Client: The target is D,D-heptose 1,7-bisphosphate phosphatase from Bacillales, or possibly one domain of it. Its sequence is: MNKAVFLDRDGVINECMTERVKHVNRPSDLFILPGVAEAISKLNSAGFLIIIVTNQGGVGLRFMKPETLVRIHERLLSILKKQDAHIHDIAACIHKPKEVCACRKPNPGMIMTMAEKYEIDLANSFMVGDMETDIAAGKAAGTKTIRIGPEDENADFSAPSLLEAIPYILNQTTALKER

The starting design is a 66-residue minibinder: MSEKERLIEKMKKEFPEVFEEYLKEIGLGPDEFLEDLFAMFGDNPELAFEFMKELKARLKERRRRR

Co-folded model of the target and the binder:
């Protein structure tokens, strides 16, 4: 079975809610946060699948066309690939926030679908996000959970950035290798 | 009257073109749209307001291209 790190997109991989970018509405709004490419490359080298799971309710609200979200994600993958950071897949919930669905976080549906597709061992995998809903989704799926930003008592670990979470992730995996 | 209700009234007053043009275009009623908007931003009034400013700017840009 494979091990994965599930990543939220906004606030974990790319900048948002700052003066230069409030919301990523087009490819030109996409700015990768410091250290993210390095962090992903390290996780790649450690044998993790890297899968983005993101709520994109703006598509359902018609703030963004589905085609624009595709172009945003193509640019994201291109930028990271040039820095030797590989994303294996992207799951996006495009339903309106109040629409009933099985995929929008905190529902674990996107994580569970990817786990089936890639035969992922969820108990030895991680969900990393900067929102309470990310932590809830990971817990519901049975992953370990990491909160980016302020300390979160509901998460297994908290770190100010993805890069600073890497030692924790690798140390949890090292326990298995020491056998 | 709640803080959320006061913000909604302020938005309707400041962004009439969003409620008159944009919502008609996307087929949403005002109350349904506002519920979704606040759900998207976690009931953060500043972020919702900034989003409304962006919508107004998009409508203004479309009018210029006419």

What is the target's site like?

Consultant: It is mostly loops, including stretches around Met17, Arg62, Lys98 and Asp130, with a helical piece running from Gly57 to Leu61. Every structure and outcome here reflects how a prediction model sees the interface, rather than a laboratory measurement. The starting design has no reliable docked position, and it is the working design until something surpasses it.

Client: What happens with binder Gly42 to Arg?

Consultant: Predicted affinity is essentially unchanged. This puts a long, positive side chain in a loop, but the binder finds no settled position with either residue. We keep the start.

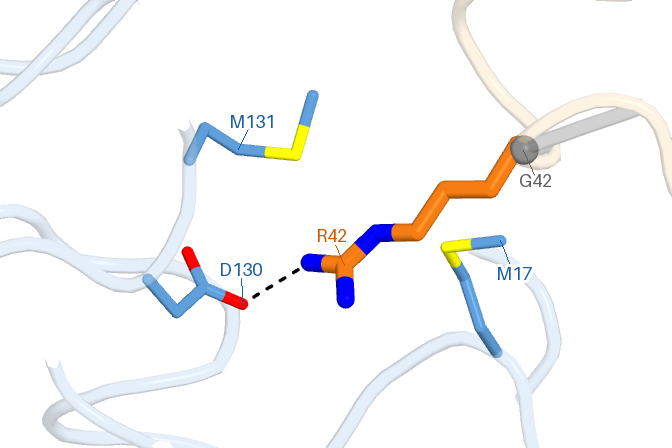
Gly42 to Arg near target Met17, Asp130 and Met131, with the old binder overlaid on the new pose, the old residue gray, the new one orange and target residues blue. These views use one predicted model apiece and draw its polar contacts as dashes; some don't hold up in repeat predictions, and the text doesn't count them.

Client: And Glu25 to Gln, Leu37 to Ser and Glu54 to Gln together?

Consultant: The combination is computed to be unfavorable. It removes negative charges from helices 2 and 4 and a hydrophobic side chain from helix 3. Neither version docks reliably, so no single mutation can be blamed.

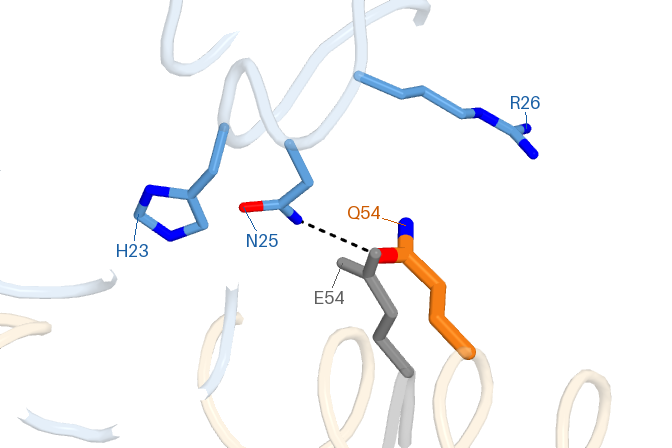
Glu54 to Gln, with target His23, Asn25 and Arg26.

Client: What about Ile26 to Met, in helix 2?

Consultant: Predicted affinity decreases. Methionine is more flexible than branched isoleucine, but the binder's placement remains uncertain, leaving no contacts to explain the loss.

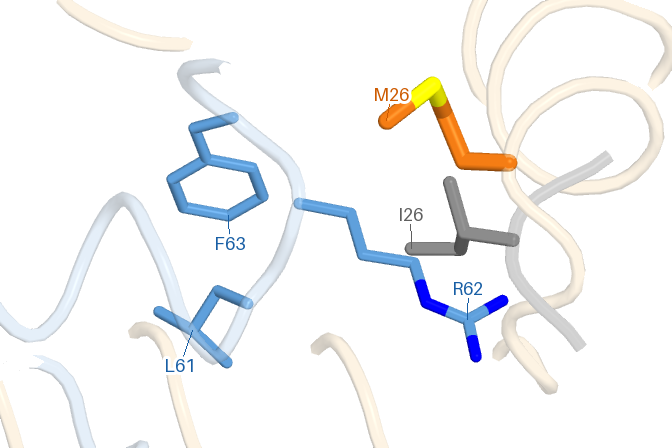
Ile26 to Met, with target Leu61, Arg62 and Phe63.

Client: How does Asp36 to Glu do, in helix 3?

Consultant: It is computed to be favorable, and becomes the working design. The binder now takes a defined position, with Glu36 resting against target Leu61, Lys96 and Lys98 and hydrogen bonding to the Lys98 backbone. The charge is the same, so the gain may come from longer reach, or from glutamate's greater preference for helices.

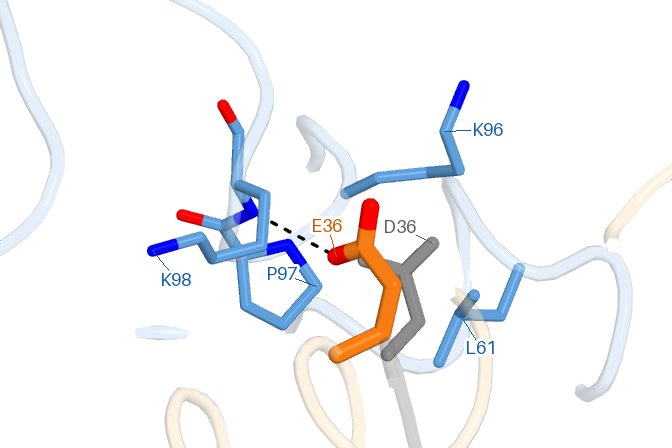
Asp36 to Glu, with target Leu61, Lys96, Pro97 and Lys98.

Client: What does Glu46 to Arg do, in helix 4?

Consultant: Predicted affinity holds level. Neither side chain consistently touches the target, which probably explains why reversing the charge matters little. Binder Tyr22 gains a hydrogen bond to the target's Phe63 backbone, but the mutation is not retained.

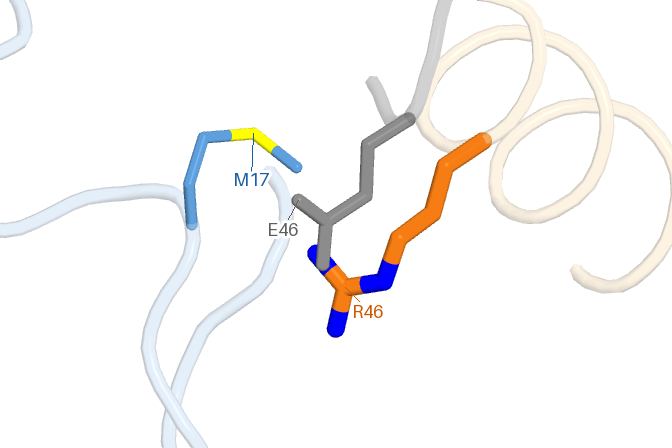
Glu46 to Arg, with target Met17.

Client: And Glu35 to Phe, in helix 3?

Consultant: Predicted affinity decreases sharply. Glu35 only grazes target Lys98, yet with phenylalanine the binder loses its defined position. An acid may suit that lysine-rich neighborhood better than a greasy ring, though so light a contact hardly explains the size of the drop.

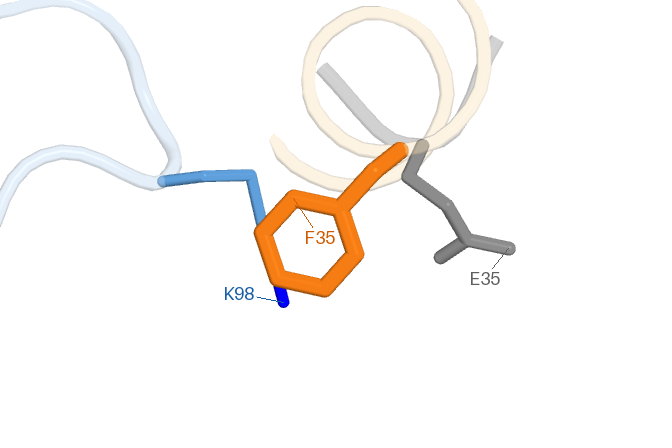
Glu35 to Phe near target Lys98, with the variant overlaid on the earlier pose.

Client: What about Glu36 to Lys?

Consultant: That is computed to be strongly unfavorable. The contacts with target Leu61, Lys96 and Lys98 give way to uncertain docking. A positive charge beside those lysines is probably repelled, and it cannot accept a backbone hydrogen bond. Taken with the aspartate result, this suggests position 36 needs both negative charge and length.

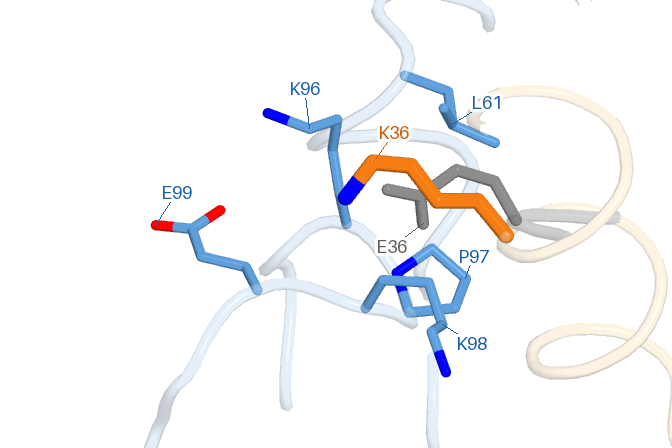
Glu36 to Lys near target Leu61, Lys96 and Lys98, with the variant overlaid on the earlier pose.

Client: How about Leu47 to Thr, in helix 4?

Consultant: The mutation is computed to be neutral. Threonine leans on target Met17 as leucine does, so a smaller side chain seems enough for that contact. Binder Glu25 loses its backbone hydrogen bond to target Arg62. Leucine stays.

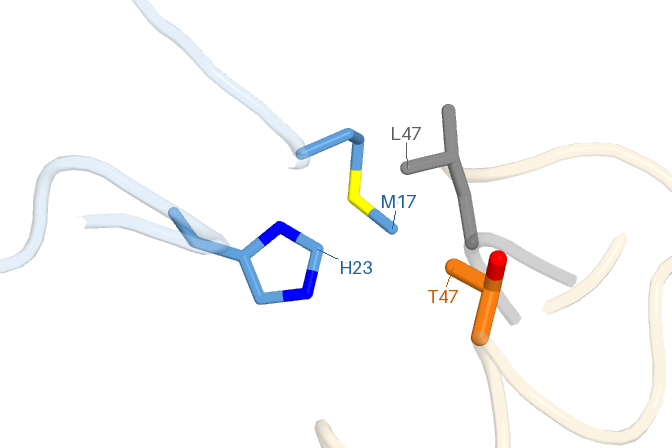
Leu47 to Thr, with target Met17 and His23.

Client: What comes of Met40 to Phe, in helix 3?

Consultant: Predicted affinity increases, and Phe40 joins the working design. Methionine touches target Leu61 and Pro97, while the ring keeps those and adds His23, Gly57, Gly58 and Phe63. Glycines leave the backbone exposed, probably making room for a broad, flat side chain.

Elsewhere, binder Tyr22 and Phe33 come against target Phe63 as binder Glu54 and Arg58 stop resting on it. Tyr22 also hydrogen bonds to the target's Arg62 backbone, and Arg58 moves away from the similarly charged target Arg26.

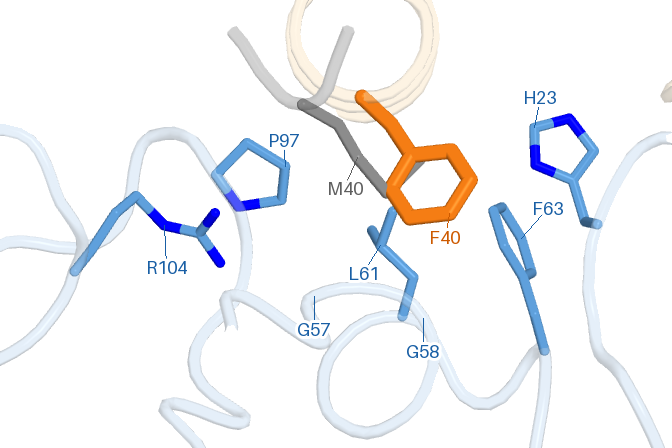
Met40 to Phe, with target His23, Gly57, Gly58, Leu61, Phe63 and Pro97.

Client: And Leu47 to Phe?

Consultant: This is computed to be favorable and is carried forward. Leucine reaches only target Met17, whereas phenylalanine also covers Thr18 and Lys22, and binder Asn44 settles against Met17. Since threonine and leucine perform alike, the benefit probably comes from a side chain large enough to reach more of this loop.

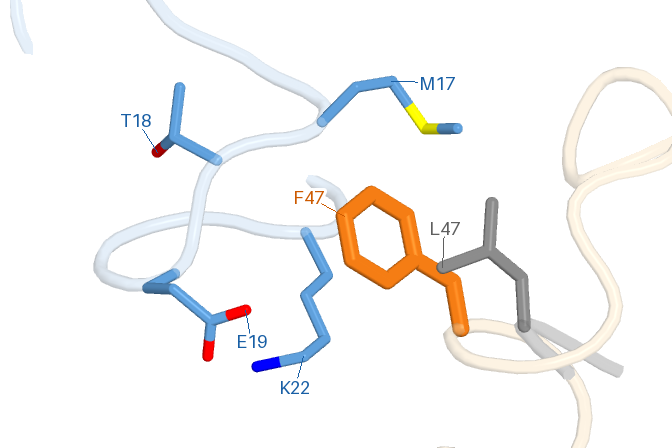
Leu47 to Phe, with target Met17, Thr18, Glu19 and Lys22.

Client: What does Phe41 to Gln do, in helix 3?

Consultant: Predicted affinity decreases, so phenylalanine stays. The ring lies against target Met17, while glutamine merely brushes His23. Binder Leu28 loses target Lys96, and binder Phe33 and Leu37 lose target Phe63, although Glu54 regains it. A hydrophobic residue here may help seat the whole helix.

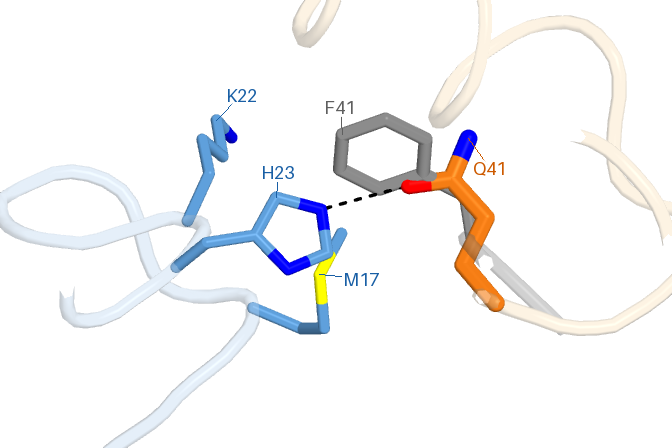
Phe41 to Gln, with target Met17, Lys22 and His23.

Client: How does Phe49 to Tyr fare, in helix 4?

Consultant: Predicted affinity increases, and the working design takes Tyr49. Neither ring makes lasting contact with the target, so the interface offers no explanation. The added hydroxyl might suit a partly exposed spot on the binder.

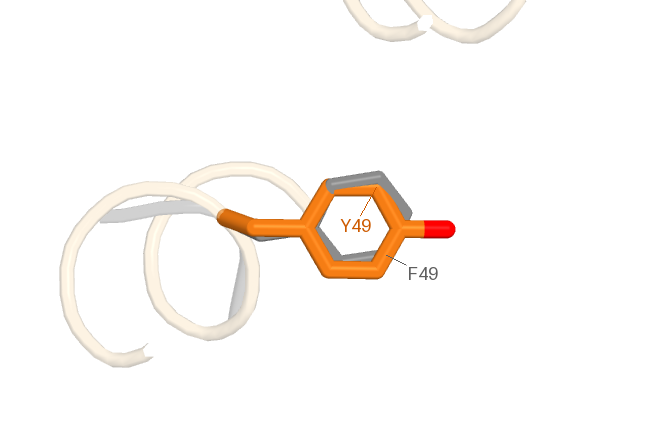
Phe49 to Tyr, with no target residue close enough to draw.

Client: What about Gly42 to Arg on this working design?

Consultant: Here it is computed to be strongly unfavorable, and is dropped. Glycine has no consistent target contact, and with arginine the binder no longer docks reliably. The loop may have trouble accommodating arginine in this particular sequence, but the contacts do not show why.

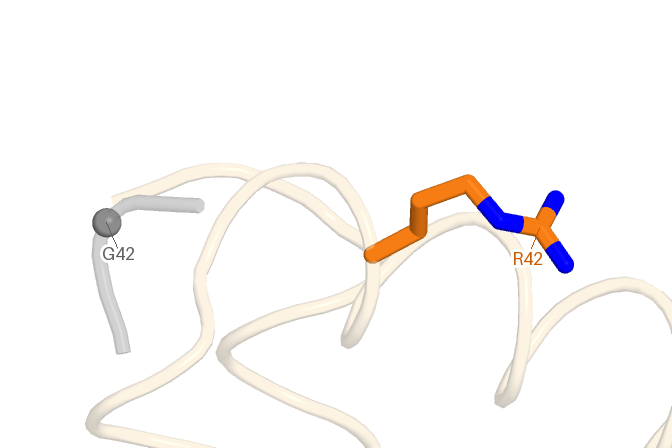
Gly42 to Arg, with the variant overlaid on the earlier pose and no target residue close enough to draw.

Client: And Phe33 to Pro, Phe51 to Tyr and Arg58 to Tyr together?

Consultant: Predicted affinity decreases steeply, and the docking becomes uncertain. All three original residues engage target Phe63: Phe33 from helix 3 and Phe51 from helix 4 lie against it, while Arg58, despite being near target Arg26 again, hydrogen bonds to its backbone. Proline removes an aromatic contact and can disturb a helix, but these mutations cannot be judged separately.

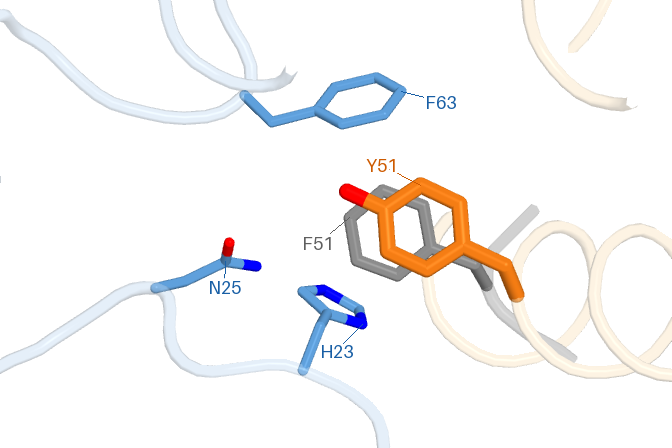
Phe51 to Tyr, with target His23, Asn25 and Phe63.

Client: What happens with Glu25 to Gly, in helix 2?

Consultant: It is computed to be unfavorable. The hydrogen bond from this residue's backbone to target Arg62 survives, and binder Glu35 gains contact with target Lys98, so the contacts do not account for it. Glycine may loosen the helix, and it removes an acid near that arginine. Glu25 stays.

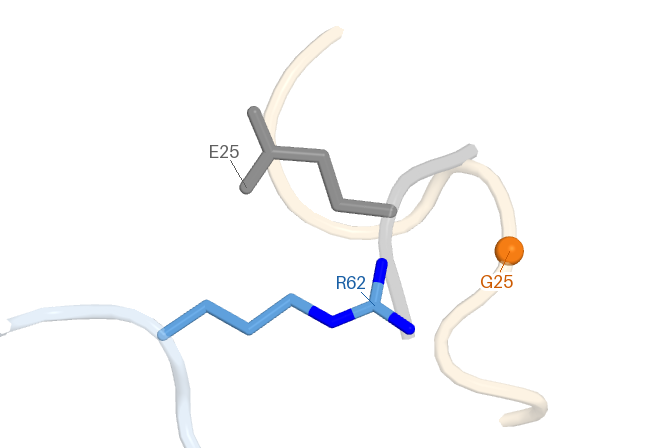
Glu25 to Gly near target Arg62, with the old binder overlaid on the new pose.

Client: And Phe41 to Gln, now that Tyr49 is present?

Consultant: Predicted affinity decreases, this time by a large margin. Phenylalanine lightly touches target Met17, Lys22 and His23, while glutamine only skims Met131. Binder Phe40 loses target His23, and binder Phe47 shifts from Lys22 to His23. Again, a polar residue here seems to unsettle neighboring contacts.

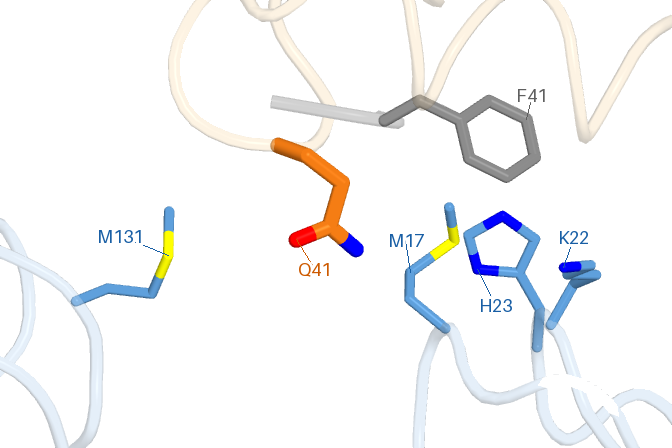
Phe41 to Gln, with target Met17, Lys22, His23 and Met131.

Client: What about Ile26 to Leu, Gly42 to Arg and Phe51 to Tyr together?

Consultant: The set is computed to be favorable, and all three enter the working design. Leu26 keeps isoleucine's contact with target Arg62 and adds Leu61. Tyr51 lies against target Phe63, as phenylalanine does. Where glycine has no lasting contact, Arg42 forms a salt bridge with target Asp130, hydrogen bonds to the Asp10 backbone and rests against Met17 and Met131.

That acidic patch suits arginine chemically, yet the same mutation alone is strongly unfavorable on the same background. One or both companions may help it reach the patch, so the credit belongs to the combination.

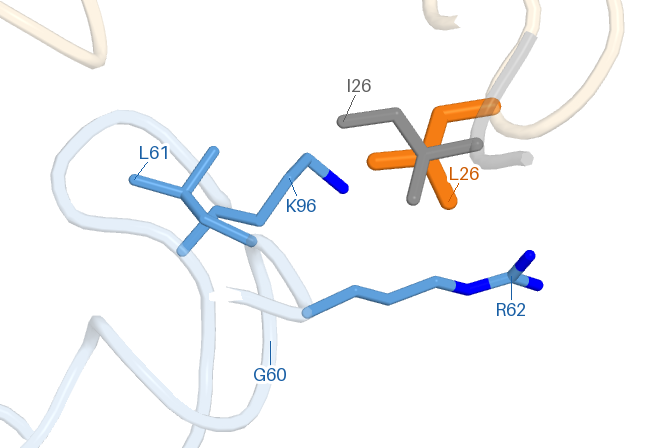
Ile26 to Leu, with target Gly60, Leu61, Arg62 and Lys96.

Client: How does Phe41 to Met do?

Consultant: Predicted affinity stays about the same, and Phe41 is kept. Both side chains lie against target Lys22. Set beside the glutamine results, this suggests hydrophobic character matters more here than the ring itself.

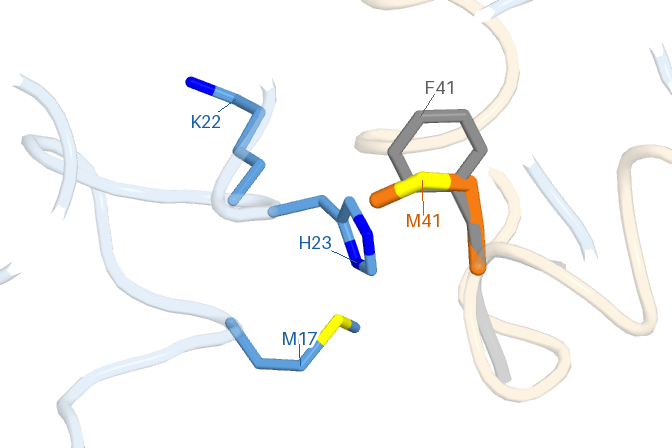
Phe41 to Met, with target Met17, Lys22 and His23.

Client: Which design is best overall?

Consultant: The one carrying Ile26 to Leu, Asp36 to Glu, Met40 to Phe, Gly42 to Arg, Leu47 to Phe, Phe49 to Tyr and Phe51 to Tyr. Its predicted affinity is far above the start's, and its interface is modelled with confidence. Its sequence is: MSEKERLIEKMKKEFPEVFEEYLKELGLGPDEFLEELFAFFRDNPEFAYEYMKELKARLKERRRRR

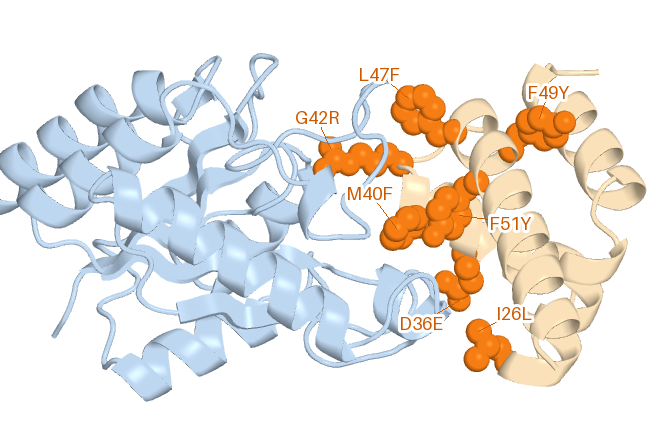
The whole final complex, with the target pale blue, the binder pale orange and side chains that differ from the start as orange spheres.

Client: So what does this target want from a binder?

Consultant: The predictions favor glutamate at binder position 36, beside target Lys96 and Lys98, and an aromatic ring at 40, over target Gly57, Gly58 and Leu61. They favor a large ring at 47 against the target's Met17 loop, and a hydrophobic residue at 41 beside Lys22.

In the best model, binder Phe33, Leu37, Phe40, Tyr51 and Leu55 surround target Phe63, while binder Tyr22 and Arg58 hydrogen bond to the backbone of that stretch. Binder Glu25 forms a salt bridge with target Arg62, and Leu26 rests alongside. Arginine at 42 can pair with target Asp130, but is favored only in the company of Leu26 and Tyr51. Tyrosine at 49 helps without a steady target contact.

The predictions argue against lysine or aspartate at 36, phenylalanine at 35, glutamine at 41, glycine at 25, and introducing arginine at 42 on its own.